The target was a DUF3291 domain-containing protein from an unclassified Sphingomonas.

Target sequence: MTASFVLSVTRFRVRSLRFLPFFMIHAQRSLVQIRRAEGYLGGALRHDRDHAYWTASVWRNEAALLAYVTSGAHRSAMPKMTEWGDEASTVRWDQDSAALPSWPEAIERMRRDGRAMPLRHPGSAHAALAFADSEPAQMARI

Starting binder sequence: MKKLTLEEAEKRFEKFIETGEFGGEEDKPVIIPFAAAFLAILEDDEEDREEYIEMAMEGLEDLGYTFKGKEDFLEFLENFVEERPEVFEKIQ

Co-folded model of the target and the binder:
């Protein structure tokens, strides 16, 4: 079987709790968008005790994922995220099934293969993806 | 369960802006609507502004505000935000 699904994992942390409710508004708008996005096959959220926000999603193909990230609420949120965040990263990979990764696997892949996204106020751990381990505070399926 | 008065809700938002303290699930329905109200003013994109307006209006009505319509809400919003210029300094 040559079918290949695209997995996307993102991690974002606000540089101050002051920004968290404003980020949550943008995150909610992105969730409304993703649930109706063409080619979206499922996803999960994790919010850590250190306020890092993780999103995992699985897509029919890369074109579907790119259409989602470059449009709508997700696109509109990106300039604010570069201002409000001190850590932001993404990792993507192909796999033979549409299964979401476990969070330990997603975190391992982020540390190993992730890419830091541009930020205006990066924290010291940002460029090297040297983010600390943290306990989950909330996890949910989309 | 005692519902906050509107004055109490406004004061809790103001305290959050001053201190950055964001406590638990009970703060979300109080803080989020006011945050959306400020985003509605800050945002230049018309589609994004409209969505923030809807979020703010719905959330404030859930807290007990009464608006006769969108125009009434926008008038309230302009007055509310105009009184609190320090919020924009803290979210930029």
């Amino acid at each position: 079987m040559t079918a290949s699904f695209v997995l996307s994992v993102t991690r974002f942390r606000v540089r101050s709790l002051r920004f968290l409710p404003f980020f949550m508004i943008h995150a909610q708008r992105s969730l409304v968008q993703i649930r109706r996005a063409e080619g979206y096959l499922g996803g999960a959220l994790r919010h850590d005790r250190d306020h890092a926000y993780w999103t995992a999603s699985v897509w029919r193909n890369e074109a579907a994922l790119l259409a989602y990230v470059t449009s709508g609420a997700h696109r509109s949120a990106m300039p604010k995220m570069t201002e409000w965040g001190d850590e932001a990263s993404t990792v993507r990979w192909d796999q033979d099934s549409a299964a979401l990764p476990s969070w330990p696997e997603a975190i391992e892949r982020m540390r190993r293969d992730g890419r830091a996204m541009p930020l205006r106020h990066p924290g010291s751990a940002h460029a090297a993806l040297a983010f600390a381990d943290s306990e989950p505070a909330q996890m949910a399926r989309i | 369960m005692k519902k906050l008065t509107l004055e109490e809700a406004e004061k809790r938002f103001e305290k959050f802006i001053e201190t950055g303290e964001f406590g638990g699930e009970e703060d979300k329905p109080v803080i989020i609507p006011f945050a959306a109200a400020f985003l509605a003013i800050l945002e230049d994109d018309e589609e994004d502004r409209e969505e923030y307006i809807e979020m703010a209006m719905e959330g404030l009505e859930d807290l007990g505000y009464t608006f006769k319509g969108k125009e009434d809400f926008l008038e309230f919003l302009e007055n509310f935000v105009e009184e609190r210029p320090e919020v924009f300094e803290k979210i930029q």

All structures and binding outcomes here were computed predictions, not measurements.

## Trial 1: A35P

A35, in the binder's second helix, rested against target F22. With A35P, affinity was predicted to decrease, and the starting design remained the current lead. The variant could not be placed reliably on the target. Proline lacks the backbone NH that a helix needs and may have distorted this one.

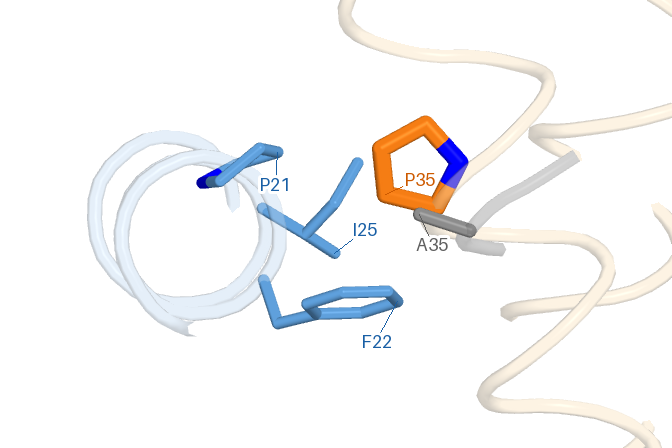
A35P near target P21, F22 and I25, with the old side chain gray, the new one orange and target residues blue. Each close-up shows one of several predicted models, with close polar atoms joined by dashes; the discussion ignores those that don't recur across predictions.

## Trial 2: A35L

A35L put a larger, helix-compatible side chain at the same position facing target F22. The variant was modelled as a weaker binder and dropped. No dependable bound arrangement emerged, perhaps because leucine needed more room than the interface offered.

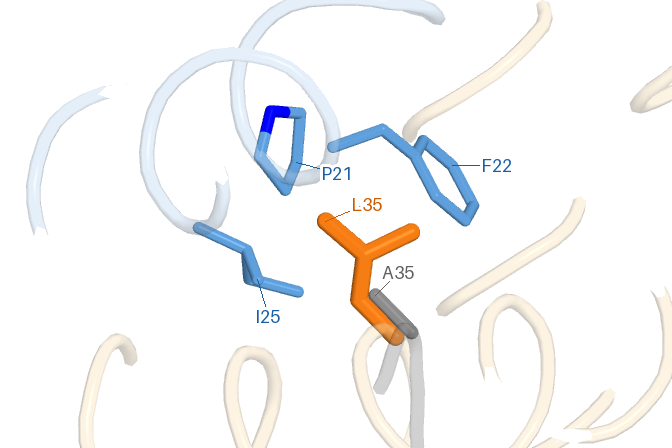
A35L overlaid on the earlier design's pose, with target P21, F22 and I25.

## Trial 3: D48Q

D48, in the binder's third helix, formed a salt bridge with target R29 and a hydrogen bond to target S76. With D48Q introduced, predicted affinity fell, so aspartate stayed. The new contacts were uncertain, but neutral glutamine could not have supplied the same attraction to arginine.

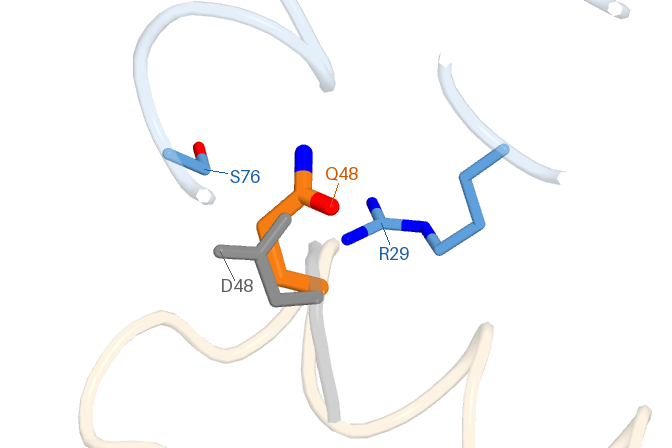
D48Q overlaid on the earlier design's pose, with target R29 and S76.

## Trial 4: Y52F

Y52F removed the hydroxyl from a third-helix tyrosine that lay against target I25, H26 and R29 and hydrogen-bonded to the latter two. Binding was predicted to improve, and this variant became the current lead.

F52 still touched target I25 and R29 but made neither hydrogen bond, and binder I32 lost its contact with target P21. The hydroxyl's bonds may not have repaid the cost of taking it out of water.

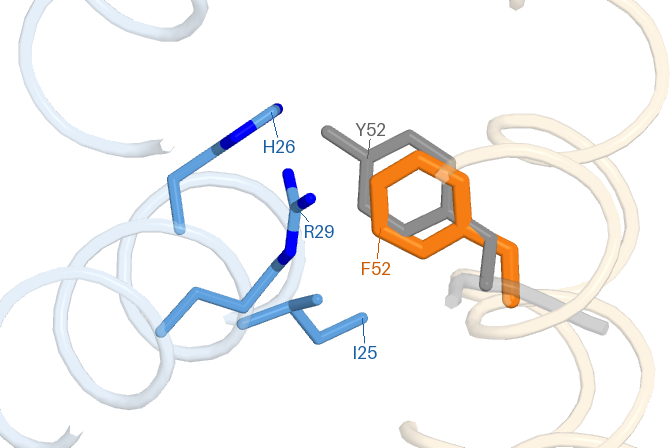
Y52F with target I25, H26 and R29.

## Trial 5: F88L

F88, in the binder's fifth helix, had no consistent contact with the target. In the current lead, F88L appeared favorable to predicted binding and was carried forward. L88 made no lasting contact either, although binder I32 regained target P21. The contacts did not directly explain the gain; the binder's internal packing may have adjusted.

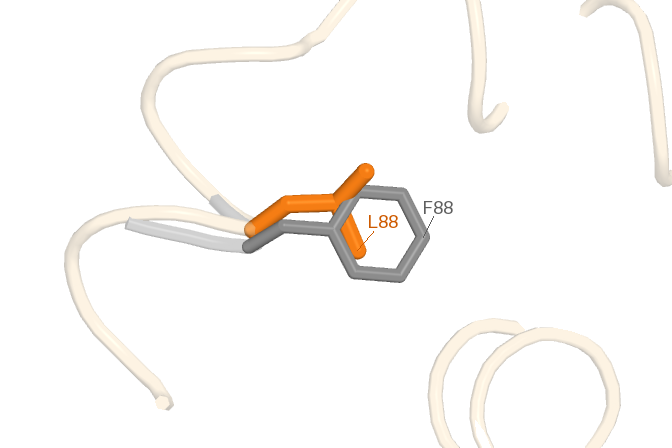
F88L, with no target residue near enough to be drawn.

## Trial 6: I91M

Binder I91, also in the fifth helix, touched target F22 and made a backbone hydrogen bond to target W84. With I91M, affinity was expected to decrease sharply, and the mutation was rejected. M91 kept both interactions, leaving the loss unexplained by contacts. Possibly the stiffer, branched isoleucine fitted better than flexible methionine.

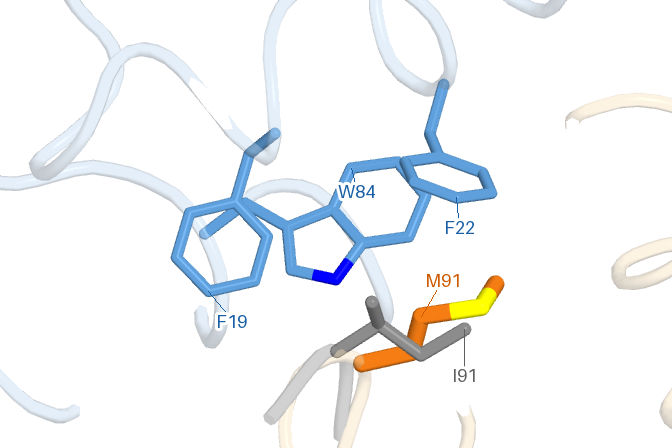
I91M with target F19, F22 and W84.

## Trial 7: F13W+E51R

F13, in the binder's first helix, only grazed target F22, while E51 in the third formed a salt bridge with target R29. F13W+E51R behaved in the prediction as a severely compromised binder and was discarded.

Its position on the target was unresolved. Repulsion between the new arginine and target R29 was a plausible cause, but could not be separated from the tryptophan's added bulk.

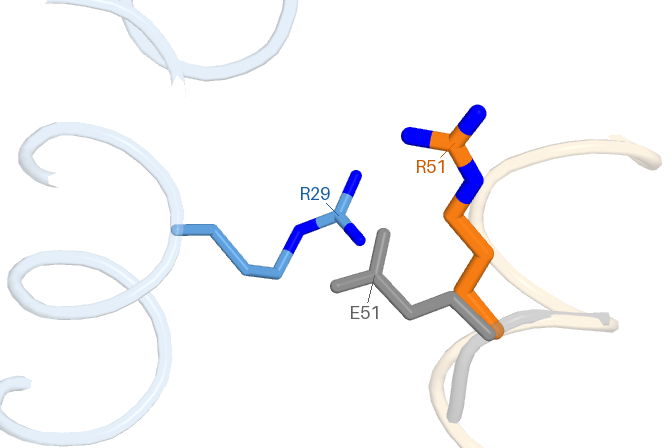
E51R with target R29.

## Trial 8: F16L+I91K

F16, in the binder's first helix, lay against target L17, R18 and P21, and binder I91 met target F22 and W84. With F16L+I91K introduced, computed affinity fell steeply, and neither mutation was kept.

No trustworthy complex was obtained. Losing an aromatic face, placing a charge beside the target's aromatic rings, or both could have been responsible.

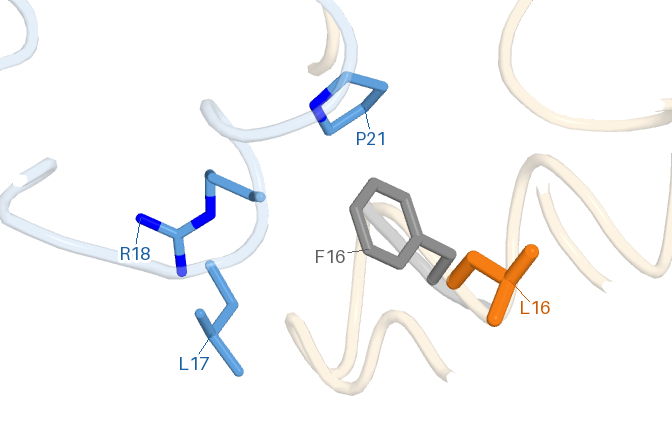
F16L overlaid on the earlier design's pose, with target L17, R18 and P21.

## Trial 9: F16E+E51I

F16E+E51I replaced the ring covering target L17, R18 and P21 with an acid, and an acid paired with target R29 with a hydrophobic residue. Binding was predicted to weaken greatly, so the current lead stood.

E16 made no sustained contact, even with target R18 nearby. I51 still touched target R29 but could not form a salt bridge. Either loss may have mattered.

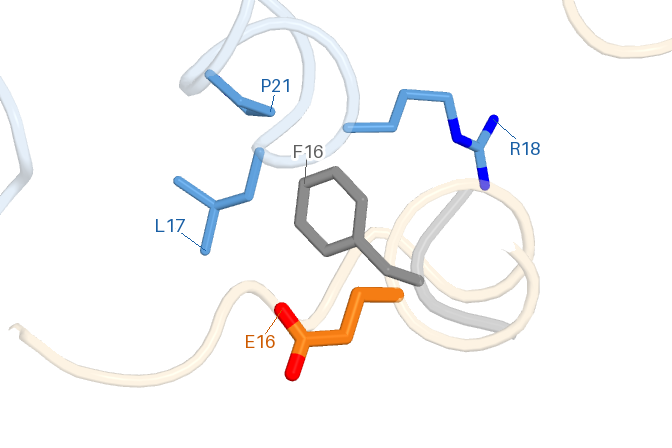
F16E with target L17, R18 and P21.

## Trial 10: F52W

In the current lead, binder F52 contacted target I25, H26 and R29. F52W appeared unfavorable to modelled binding and was set aside. W52 touched the same three residues, so the contacts offered no explanation; the larger ring may have fitted less comfortably.

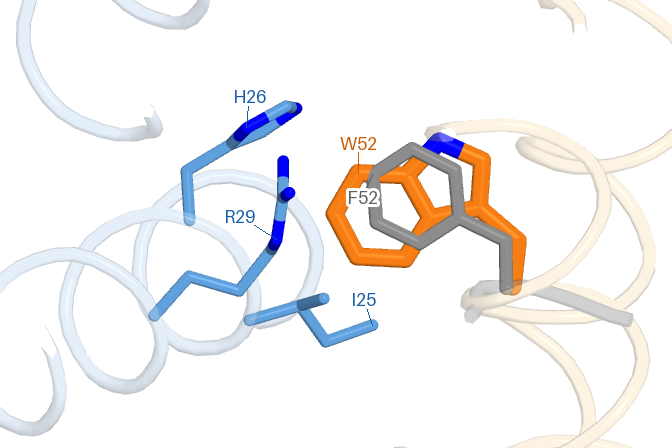
F52W with target I25, H26 and R29.

## Trial 11: A35F

Binder A35 now sat against both P21 and F22 of the target. With A35F, affinity was predicted to drop markedly, and alanine was retained. The variant had no reliable binding geometry, consistent with a bulky ring holding apart two closely apposed helices.

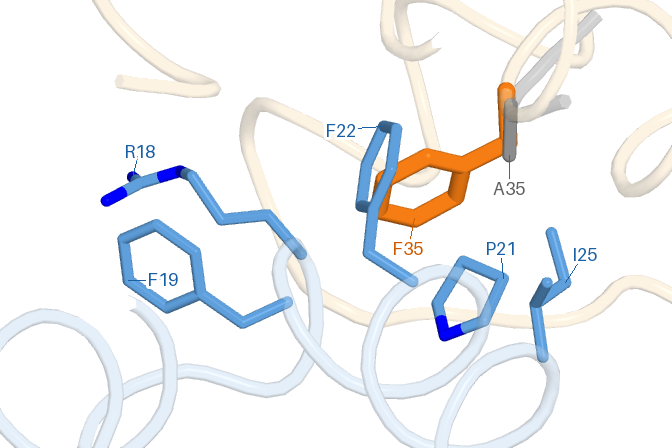
A35F overlaid on the earlier design's pose, with target R18, F19, P21, F22 and I25.

## Trial 12: A36P+L39I

In the binder's second helix, A36 brushed target I25, and L39 nestled against target F22, I25 and W84. A36P+L39I was modelled as a much poorer binder and was not adopted.

Its contacts could not be established. Proline may have disrupted the helix, and isoleucine's branching near the backbone may have spoiled the fit, but neither was tested alone.

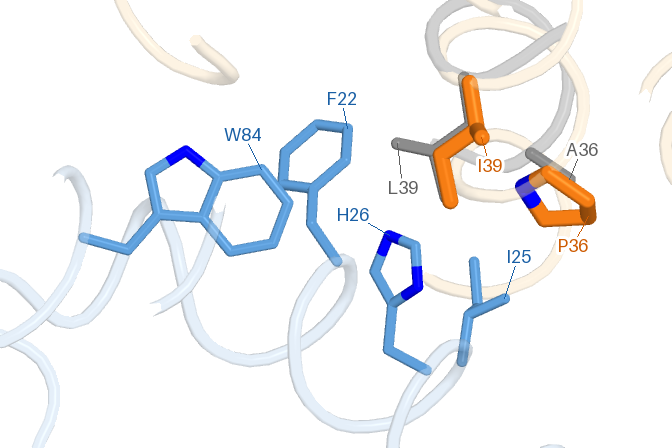
A36P+L39I overlaid on the earlier design's pose, with target F22, I25, H26 and W84.

## Trial 13: A35H

A35H exchanged the methyl group facing target P21 and F22 for a polar ring. Predicted affinity fell far below that of the current lead, which stayed in place. Again there was no convincing bound structure. Since leucine and phenylalanine had also lost here, size seemed a likelier problem than polarity alone.

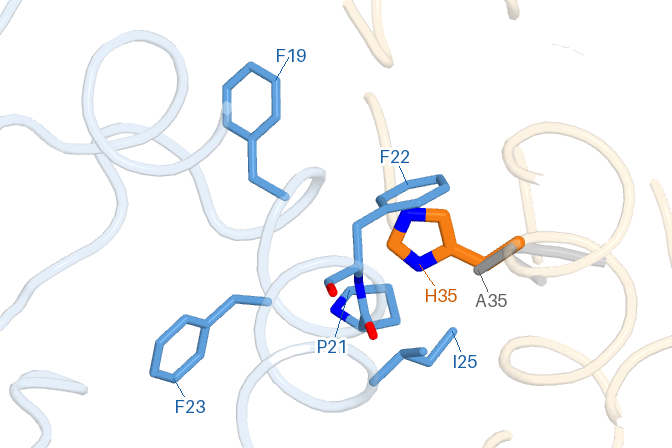
A35H overlaid on the earlier design's pose, with target F19, P21, F22, F23 and I25.

## Trial 14: F16I+L39Y

F16I+L39Y removed the ring next to target L17, R18 and P21 and enlarged the side chain touching target F22, I25 and W84. Binding was expected to weaken severely, and the pair was dropped.

The variant's placement was uncertain. Isoleucine may have covered too little surface, or tyrosine may have crowded a site suited to leucine.

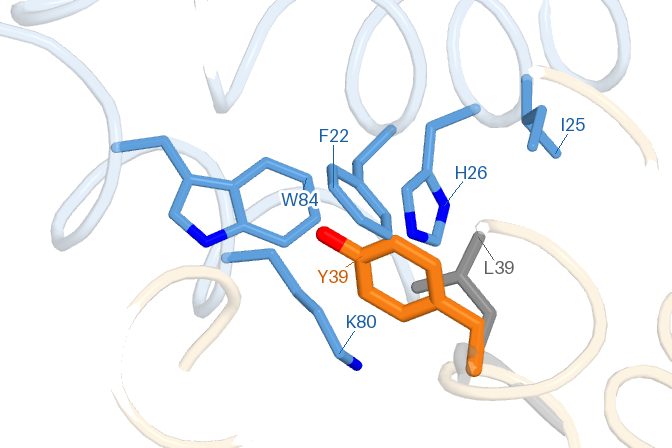
L39Y overlaid on the earlier design's pose, with target F22, I25, H26, K80 and W84.

## Trial 15: I32L+Y65I

I32, in the binder's second helix, touched target P21 and I25, whereas Y65, in a binder loop, had no persistent target contact. I32L+Y65I appeared strongly favorable to predicted binding, and the variant became the current lead.

L32 kept both contacts and added target M24, while I65 stayed off the interface. Binder F22, A36 and F38 gained contacts with target P21, I25 and F22, respectively. Leucine may have seated the second helix more snugly on this hydrophobic patch, though an indirect contribution from Y65I could not be excluded.

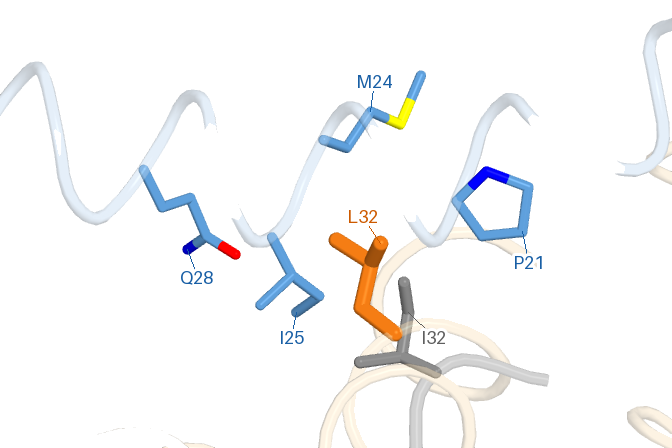
I32L with target P21, M24, I25 and Q28.

## Trial 16: G20E+K90E

G20, in a binder loop, lightly touched target L17 and R18, and K90, in the binder's fifth helix, held a positive charge close to that arginine. With G20E+K90E, affinity was predicted to increase, and both mutations were kept.

E20 lay against target R18 and formed a salt bridge with it, while E90 only skimmed target R18 and F19. Binder K28 also gained a hydrogen bond to target Q138. Both the new attraction and the relief of repulsion could have helped, in unknown shares.

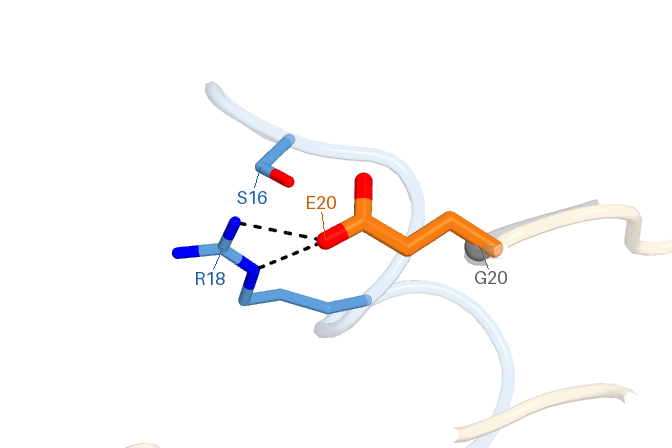
G20E with target S16 and R18.

## The resulting design and what the target favored

The best design carried G20E+I32L+Y52F+Y65I+F88L+K90E. It was predicted to bind far better than the starting design, with a confidently modelled interface.

Final binder sequence: MKKLTLEEAEKRFEKFIETEEFGGEEDKPVILPFAAAFLAILEDDEEDREEFIEMAMEGLEDLGITFKGKEDFLEFLENFVEERPEVLEEIQ

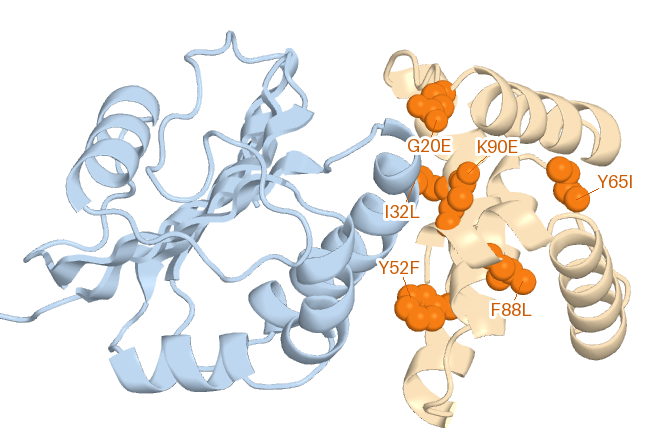
The whole final complex, with the target pale blue, the binder pale orange and side chains that differ from the start as orange spheres.

The predictions favored a closely fitted hydrophobic face against target P21, F22, M24, I25 and W84. On the binder, this meant a small alanine at 35, phenylalanine over tyrosine or tryptophan at 52, and isoleucine over methionine at 91. Binder F16, L32 and L39 also appeared well suited, although that evidence came from paired mutations. Away from the interface, binder L88 helped, while the role of I65 remained unresolved.

Around this patch, the predictions favored acids facing the target's arginines: binder D48 and E51 for R29, and binder E20 for R18, with E90 nearby. Of these, only position 48 was tested alone. The results argued against bulk at binder position 35 and proline in the second helix and, more tentatively, against losing the ring at 16 or placing positive charge near either target arginine.